# Redesigning a minibinder against a PH domain-containing protein

Our target, a PH domain-containing protein from Saprolegniaceae: MVHDGFLIRHAGKKAHVCFFRLEEGYLKYYANDKLIGDLRLSGCRVSVKAHRRDDHVQNTFRIETQRVLVKDRTYTLAPPEMLELTAATTEARSLWGRAILTWQRRYFAEPASLSPSEHEATRAALEAIVKTSLKPLGSPSRYFITLPSRSLRKSLSSTFHFPPSTRSQTPVLTFTLPTHAPVTIAS

Our starting minibinder, 63 residues long: MIEISFWDLGKYPPLVQIFKDDSLIFLAKPSDKTAKQFTLKDGKETEKEITIKEAQEIVDKYL

The site includes a target strand running from C44 to A50, a helix bearing S94, R98 and L101, and a loop bearing Y107 and F108. The binder's first strand pairs with the target strand through the backbones of I4 and F6, and its E3 forms a salt bridge with target R45. The binder's helix and final residue rest against the target helix and loop.

Every structure and binding effect here is computed rather than measured, and could be mistaken. In each round we compare a variant with the parent, the best design so far.

## Round 1: E3N, S5L, L63D

Against the parent, the predicted binding of E3N, S5L and L63D is judged far worse. No reliable pose emerges, so we reason from the old contacts. Asparagine cannot keep the salt bridge to target R45, leucine adds bulk beside target S47, and aspartate puts charge where L63 lay against the target helix. Any of these could be responsible.

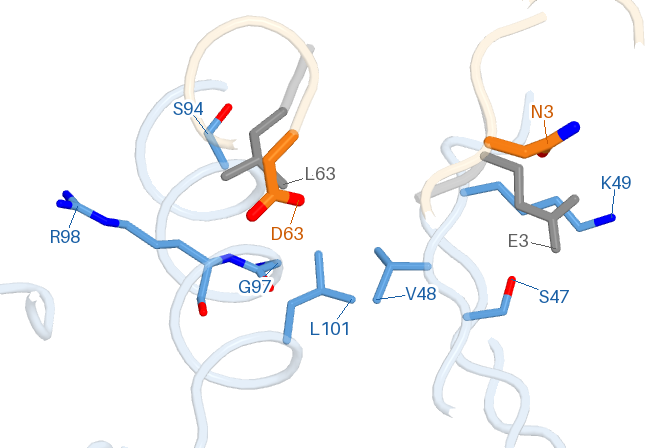
E3N and L63D overlaid on the parent's pose near target S47, K49, S94 and R98, with old side chains gray, new ones orange and target residues blue. Throughout, dashed lines are the polar contacts of just the one model drawn; some don't hold up in repeat predictions, and the text doesn't count them.

## Round 2: E3K, L9Y, L40Y

We read E3K, L9Y and L40Y as probably a far worse binder. The model cannot place it with confidence. Lysine brings positive charge toward target R45 and K49, so repulsion is plausible. Binder L9 only grazed target V68 and L40 had no lasting contact, but either tyrosine might disturb the fold.

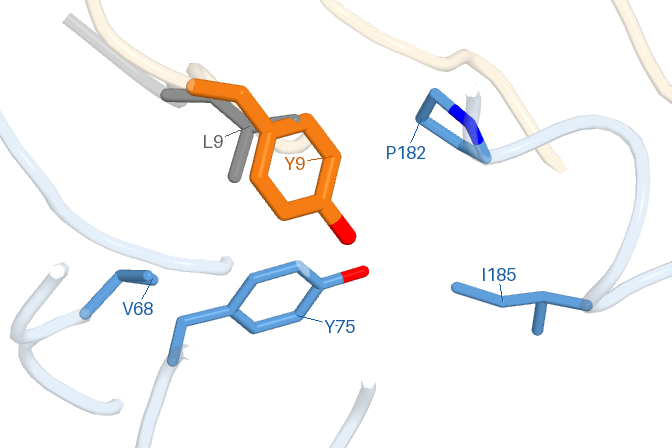
L9Y overlaid on the parent's pose near target V68 and Y75.

## Round 3: L15I, E45Q, V59I

Predicted affinity for L15I, E45Q and V59I goes up. None of these positions held a steady contact before. Now, in a shifted pose, I15 meets target F175, Q45 hydrogen bonds to the backbone of target P182, and I59 reaches target F108. Isoleucine suits such aromatic neighbours, though we cannot divide the credit. This becomes the parent.

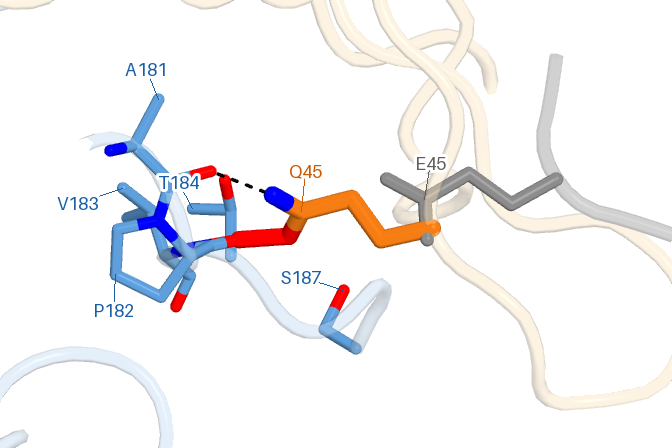
E45Q beside target P182, V183 and T184.

## Round 4: E3D, F6Y, I59T

Binding after E3D, F6Y and I59T is reduced, going by the prediction. Binder D3 keeps the salt bridge to target R45 and adds one to K49. But the pose moves: Y6 leaves target L101 and Q104 for W103, and T59 trades packing on target F108 for a hydrogen bond to Q104. Perhaps the new polar contacts cannot repay the lost hydrophobic ones.

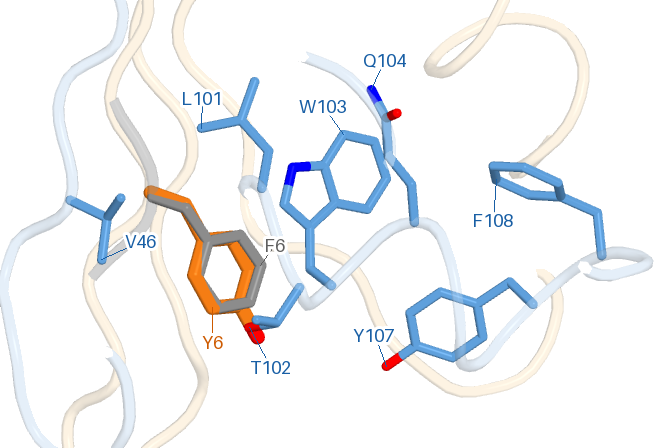
F6Y among target L101, W103, Q104 and F108.

## Round 5: L63W

Next to the parent, L63W is predicted to be far weaker. The leucine sat against target S94, G97 and R98, and with tryptophan we get no trustworthy pose. The large ring may be hard to accommodate in this parent.

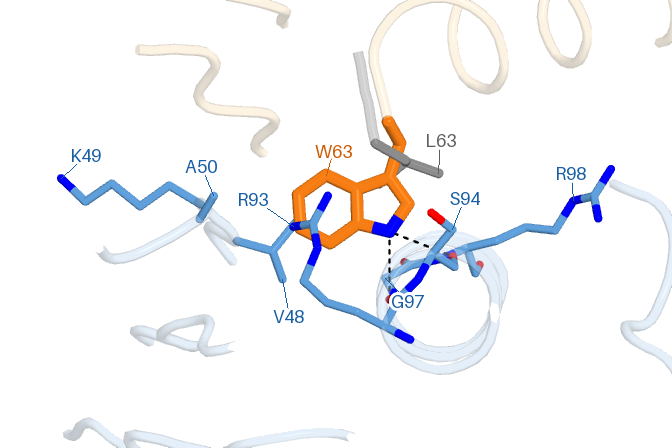
L63W near target V48, S94, G97 and R98.

## Round 6: E3A, S5G, F6L

The variant with E3A, S5G and F6L is judged far worse in computed binding. Its position on the target is uncertain. Alanine removes the charge facing target R45, glycine may loosen the pairing strand, and leucine replaces the ring that touched target L101 and Q104. We cannot separate these effects here.

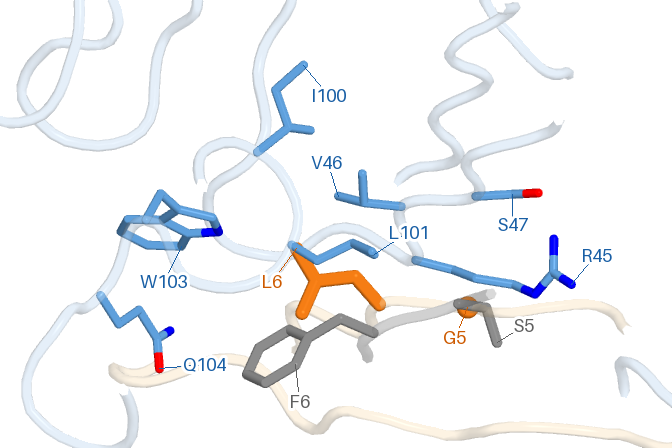
F6L and S5G overlaid on the parent's pose near target R45, V46, S47 and L101.

## Round 7: F6L

F6L alone comes out as probably a worse binder. Leucine keeps the backbone bond to target V46 and the contact with L101, but loses Q104. As the pose shifts, binder Q56 and D60 stop packing against target R98. Leucine seems to fill this space less well than phenylalanine. The drop is smaller than in round 6, so E3A, S5G or both probably added to that loss.

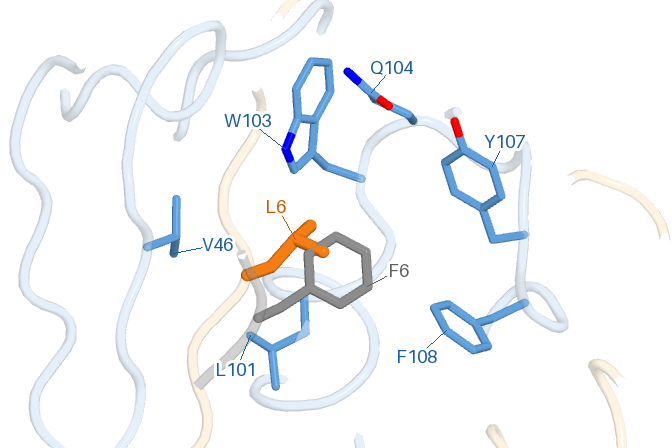
F6L beside target V46, L101 and Q104.

## Round 8: D8A, P14V, Q45I

Predicted affinity for D8A, P14V and Q45I falls sharply. We have no dependable pose to inspect. In the parent, D8 hydrogen bonds to target Q104 and the G43 backbone, P14 rests on target Y107, and Q45 bonds to target P182. Alanine and isoleucine lack polar side chains, and valine lacks proline's rigidity, so each change has a possible cost.

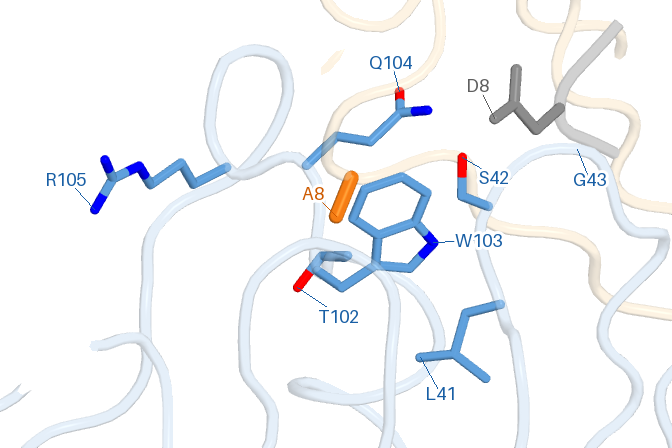
D8A overlaid on the parent's pose near target G43, W103 and Q104.

## Round 9: D8K, S31A

Modelled binding after D8K and S31A is greatly reduced. No pose is convincing. Binder S31 merely brushed target Y107, which puts more suspicion on position 8. A long, positive lysine is unlikely to reproduce aspartate's hydrogen bonds around target G43 and Q104.

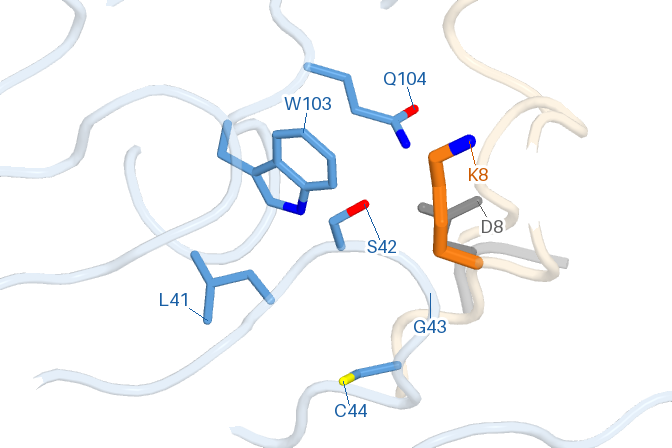
D8K overlaid on the parent's pose near target G43, C44 and Q104.

## Round 10: P30I, L63W

Compared with the parent, P30I with L63W is predicted to be stronger. The pose shifts, and W63 reaches between the target's strand and helix, touching V48, K49, A50, F61, S94 and G97 and hydrogen bonding to the R93 and S94 backbones. Binder I30 keeps target Y107 but gives up F108, which binder F6 now meets.

Recall that L63W alone fared far worse on this same parent. Replacing the proline may let the binder settle so that the ring fits, although we never see P30I alone. We carry both forward.

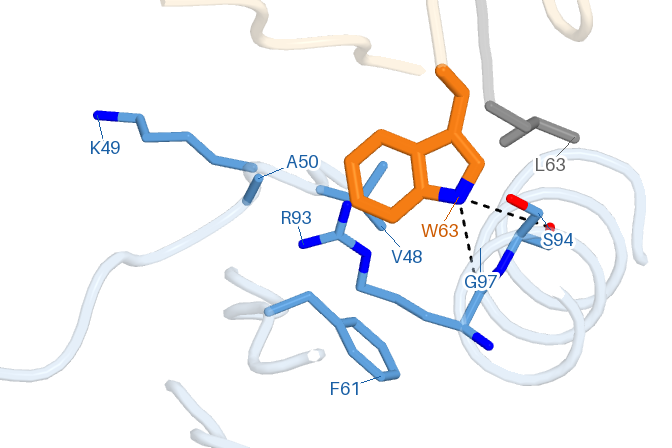
L63W among target V48, A50, F61, R93 and G97.

## Round 11: M1V, F6D, I52L

With M1V, F6D and I52L, computed binding is judged far worse. The model finds no secure placement. Binder M1 touched target K49 and I52 touched target F108, and both stay hydrophobic. The likeliest cause is F6D, which puts a charge against target L101 and F108, where shedding water would be costly.

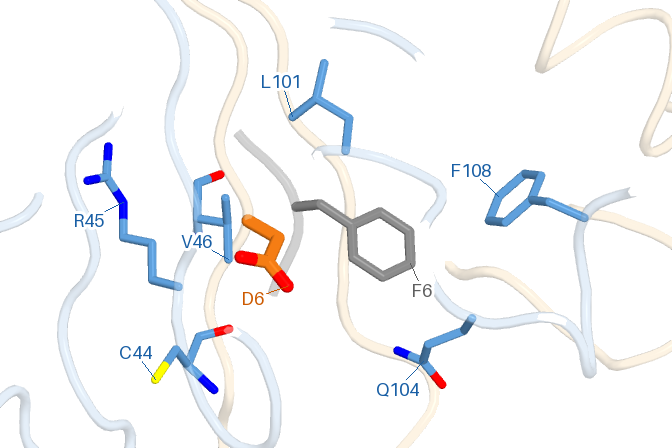
F6D overlaid on the parent's pose near target V46, L101 and F108.

## Round 12: D60Y

We read D60Y as probably a better binder. It gives up a salt bridge to target R98, yet tyrosine still lies against that arginine, and its backbone now hydrogen bonds to it. Aromatic rings often sit well on arginine, which may explain the gain. Elsewhere, binder L9 gains target V68, Q56 gains T102, and F6 trades L101 for W103. This is our new parent.

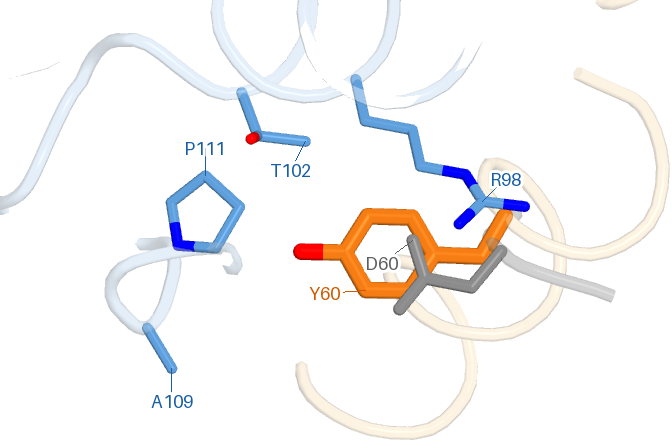
D60Y beside target R98, T102 and P111.

## Round 13: F38I

Predicted affinity for F38I stays about the same. Neither side chain makes a lasting contact with the target, and the swap is between hydrophobic residues. We keep the parent.

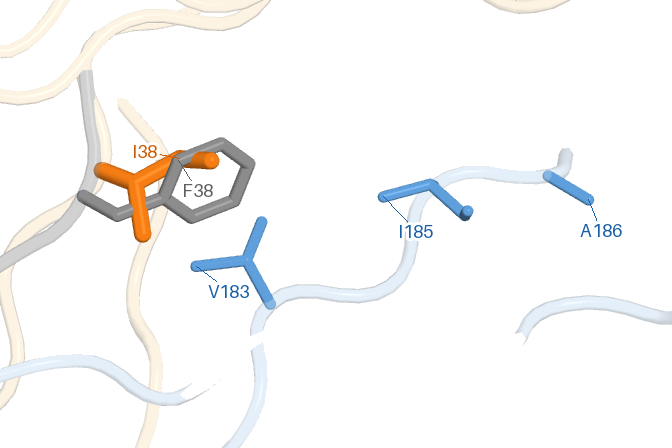
F38I with target V183, I185 and A186.

## Round 14: F6L, I15M, Q56D

Binding after F6L, I15M and Q56D is expected to be reduced. In a shifted pose, L6 touches target L101 instead of W103, Q104 and F108. Binder M15 adds target I185, while D56 exchanges contacts with target T102, F108 and A109 for a salt bridge to R105 and a hydrogen bond to Y107. The result fits round 7, though all three changes may contribute.

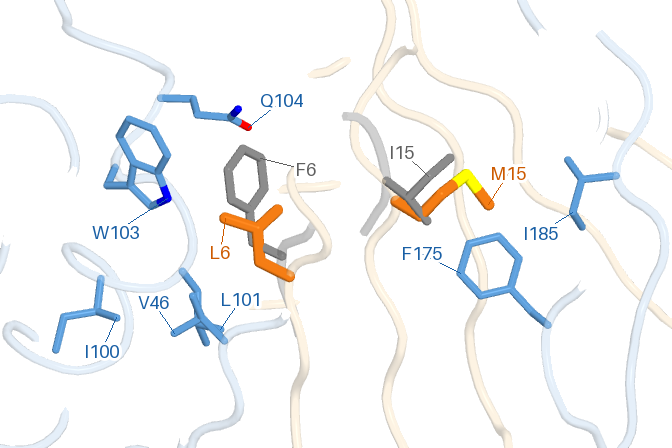
F6L and I15M with target L101, W103, F175 and I185.

## Round 15: P14L, E47A, W63Y

Set against the parent, P14L, E47A and W63Y are predicted to bind far more weakly. No credible pose appears. Tyrosine may not fill tryptophan's space by target V48 and F61, and P14L may loosen the binder loop touching target Y107. Binder E47 had no steady contact to lose.

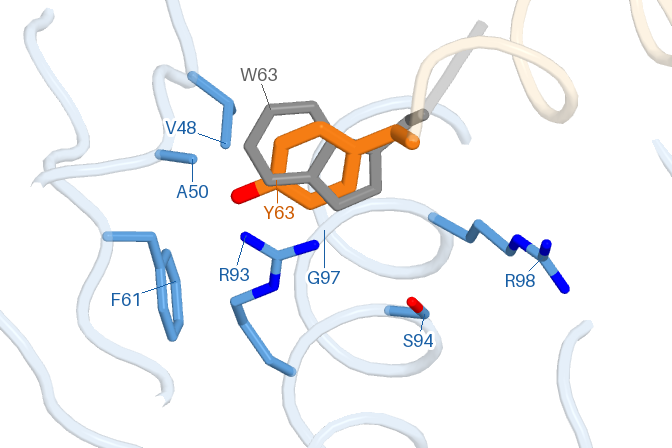
W63Y near target V48, F61, R93 and G97.

## Round 16: D8E, L40V

The predicted binding of D8E with L40V is judged about equivalent. Glutamate preserves the contacts with target G43, C44 and W103 and adds a hydrogen bond to Q104, while binder position 40 stays off the interface. Alongside rounds 8 and 9, this suggests that position 8 prefers an acid of either length. The parent stays.

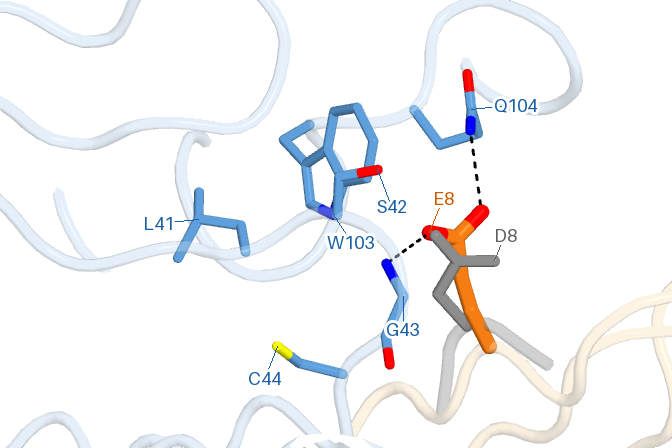
D8E beside target G43, C44, W103 and Q104.

## Round 17: Q45L, W63L

Q45L with W63L comes out as probably a far worse binder. Binder position 45 only skims the target before and after. Leucine at 63 lies on the target helix at G97, R98 and L101, losing V48, K49, A50 and F61 as the pose shifts. That lost reach across to the target's strands is the likelier explanation.

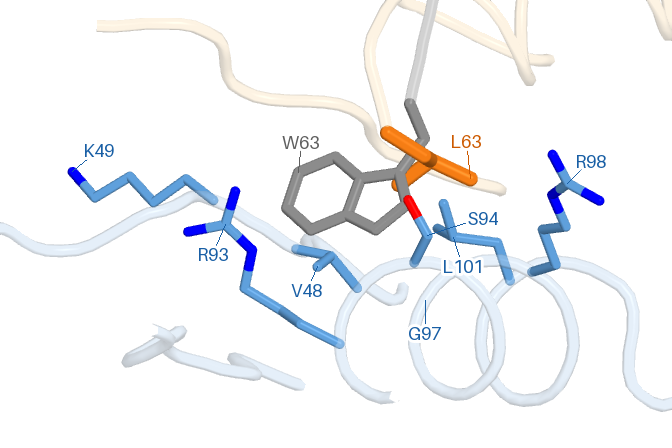
W63L near target V48, K49, G97 and L101.

## What the predictions favor

The best design comes from round 12 and carries L15I, P30I, E45Q, V59I, D60Y and L63W. It is predicted to bind far better than the start, with a confidently modelled interface.

Its sequence: MIEISFWDLGKYPPIVQIFKDDSLIFLAKISDKTAKQFTLKDGKQTEKEITIKEAQEIIYKYW

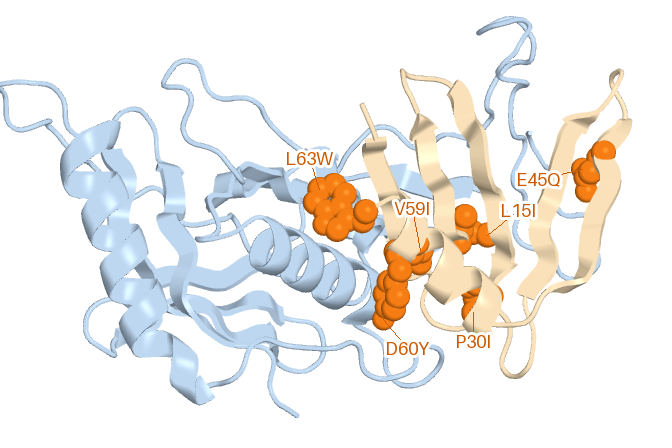
The final complex, with the target pale blue, the binder pale orange and side chains that differ from the start as orange spheres.

The predictions favor a binder strand that pairs with target V46 and V48 through positions 6 and 4. They favor acids at either end, at position 3 facing target R45 and at position 8 beside target G43, although neither is tested in isolation.

Aromatic side chains appear to carry much of the rest: phenylalanine at 6 against target W103 and F108, tyrosine at 60 on target R98, and tryptophan at 63 between target strand and helix, provided isoleucine at 30 accompanies it. Isoleucines at 15 and 59 add hydrophobic contact with target F175 and F108.

The predictions argue for avoiding variants that drop either acid, replace F6, or shrink W63 once it is seated. They also caution against trading close packing for polar contacts, since an extra salt bridge does not by itself make a better design here.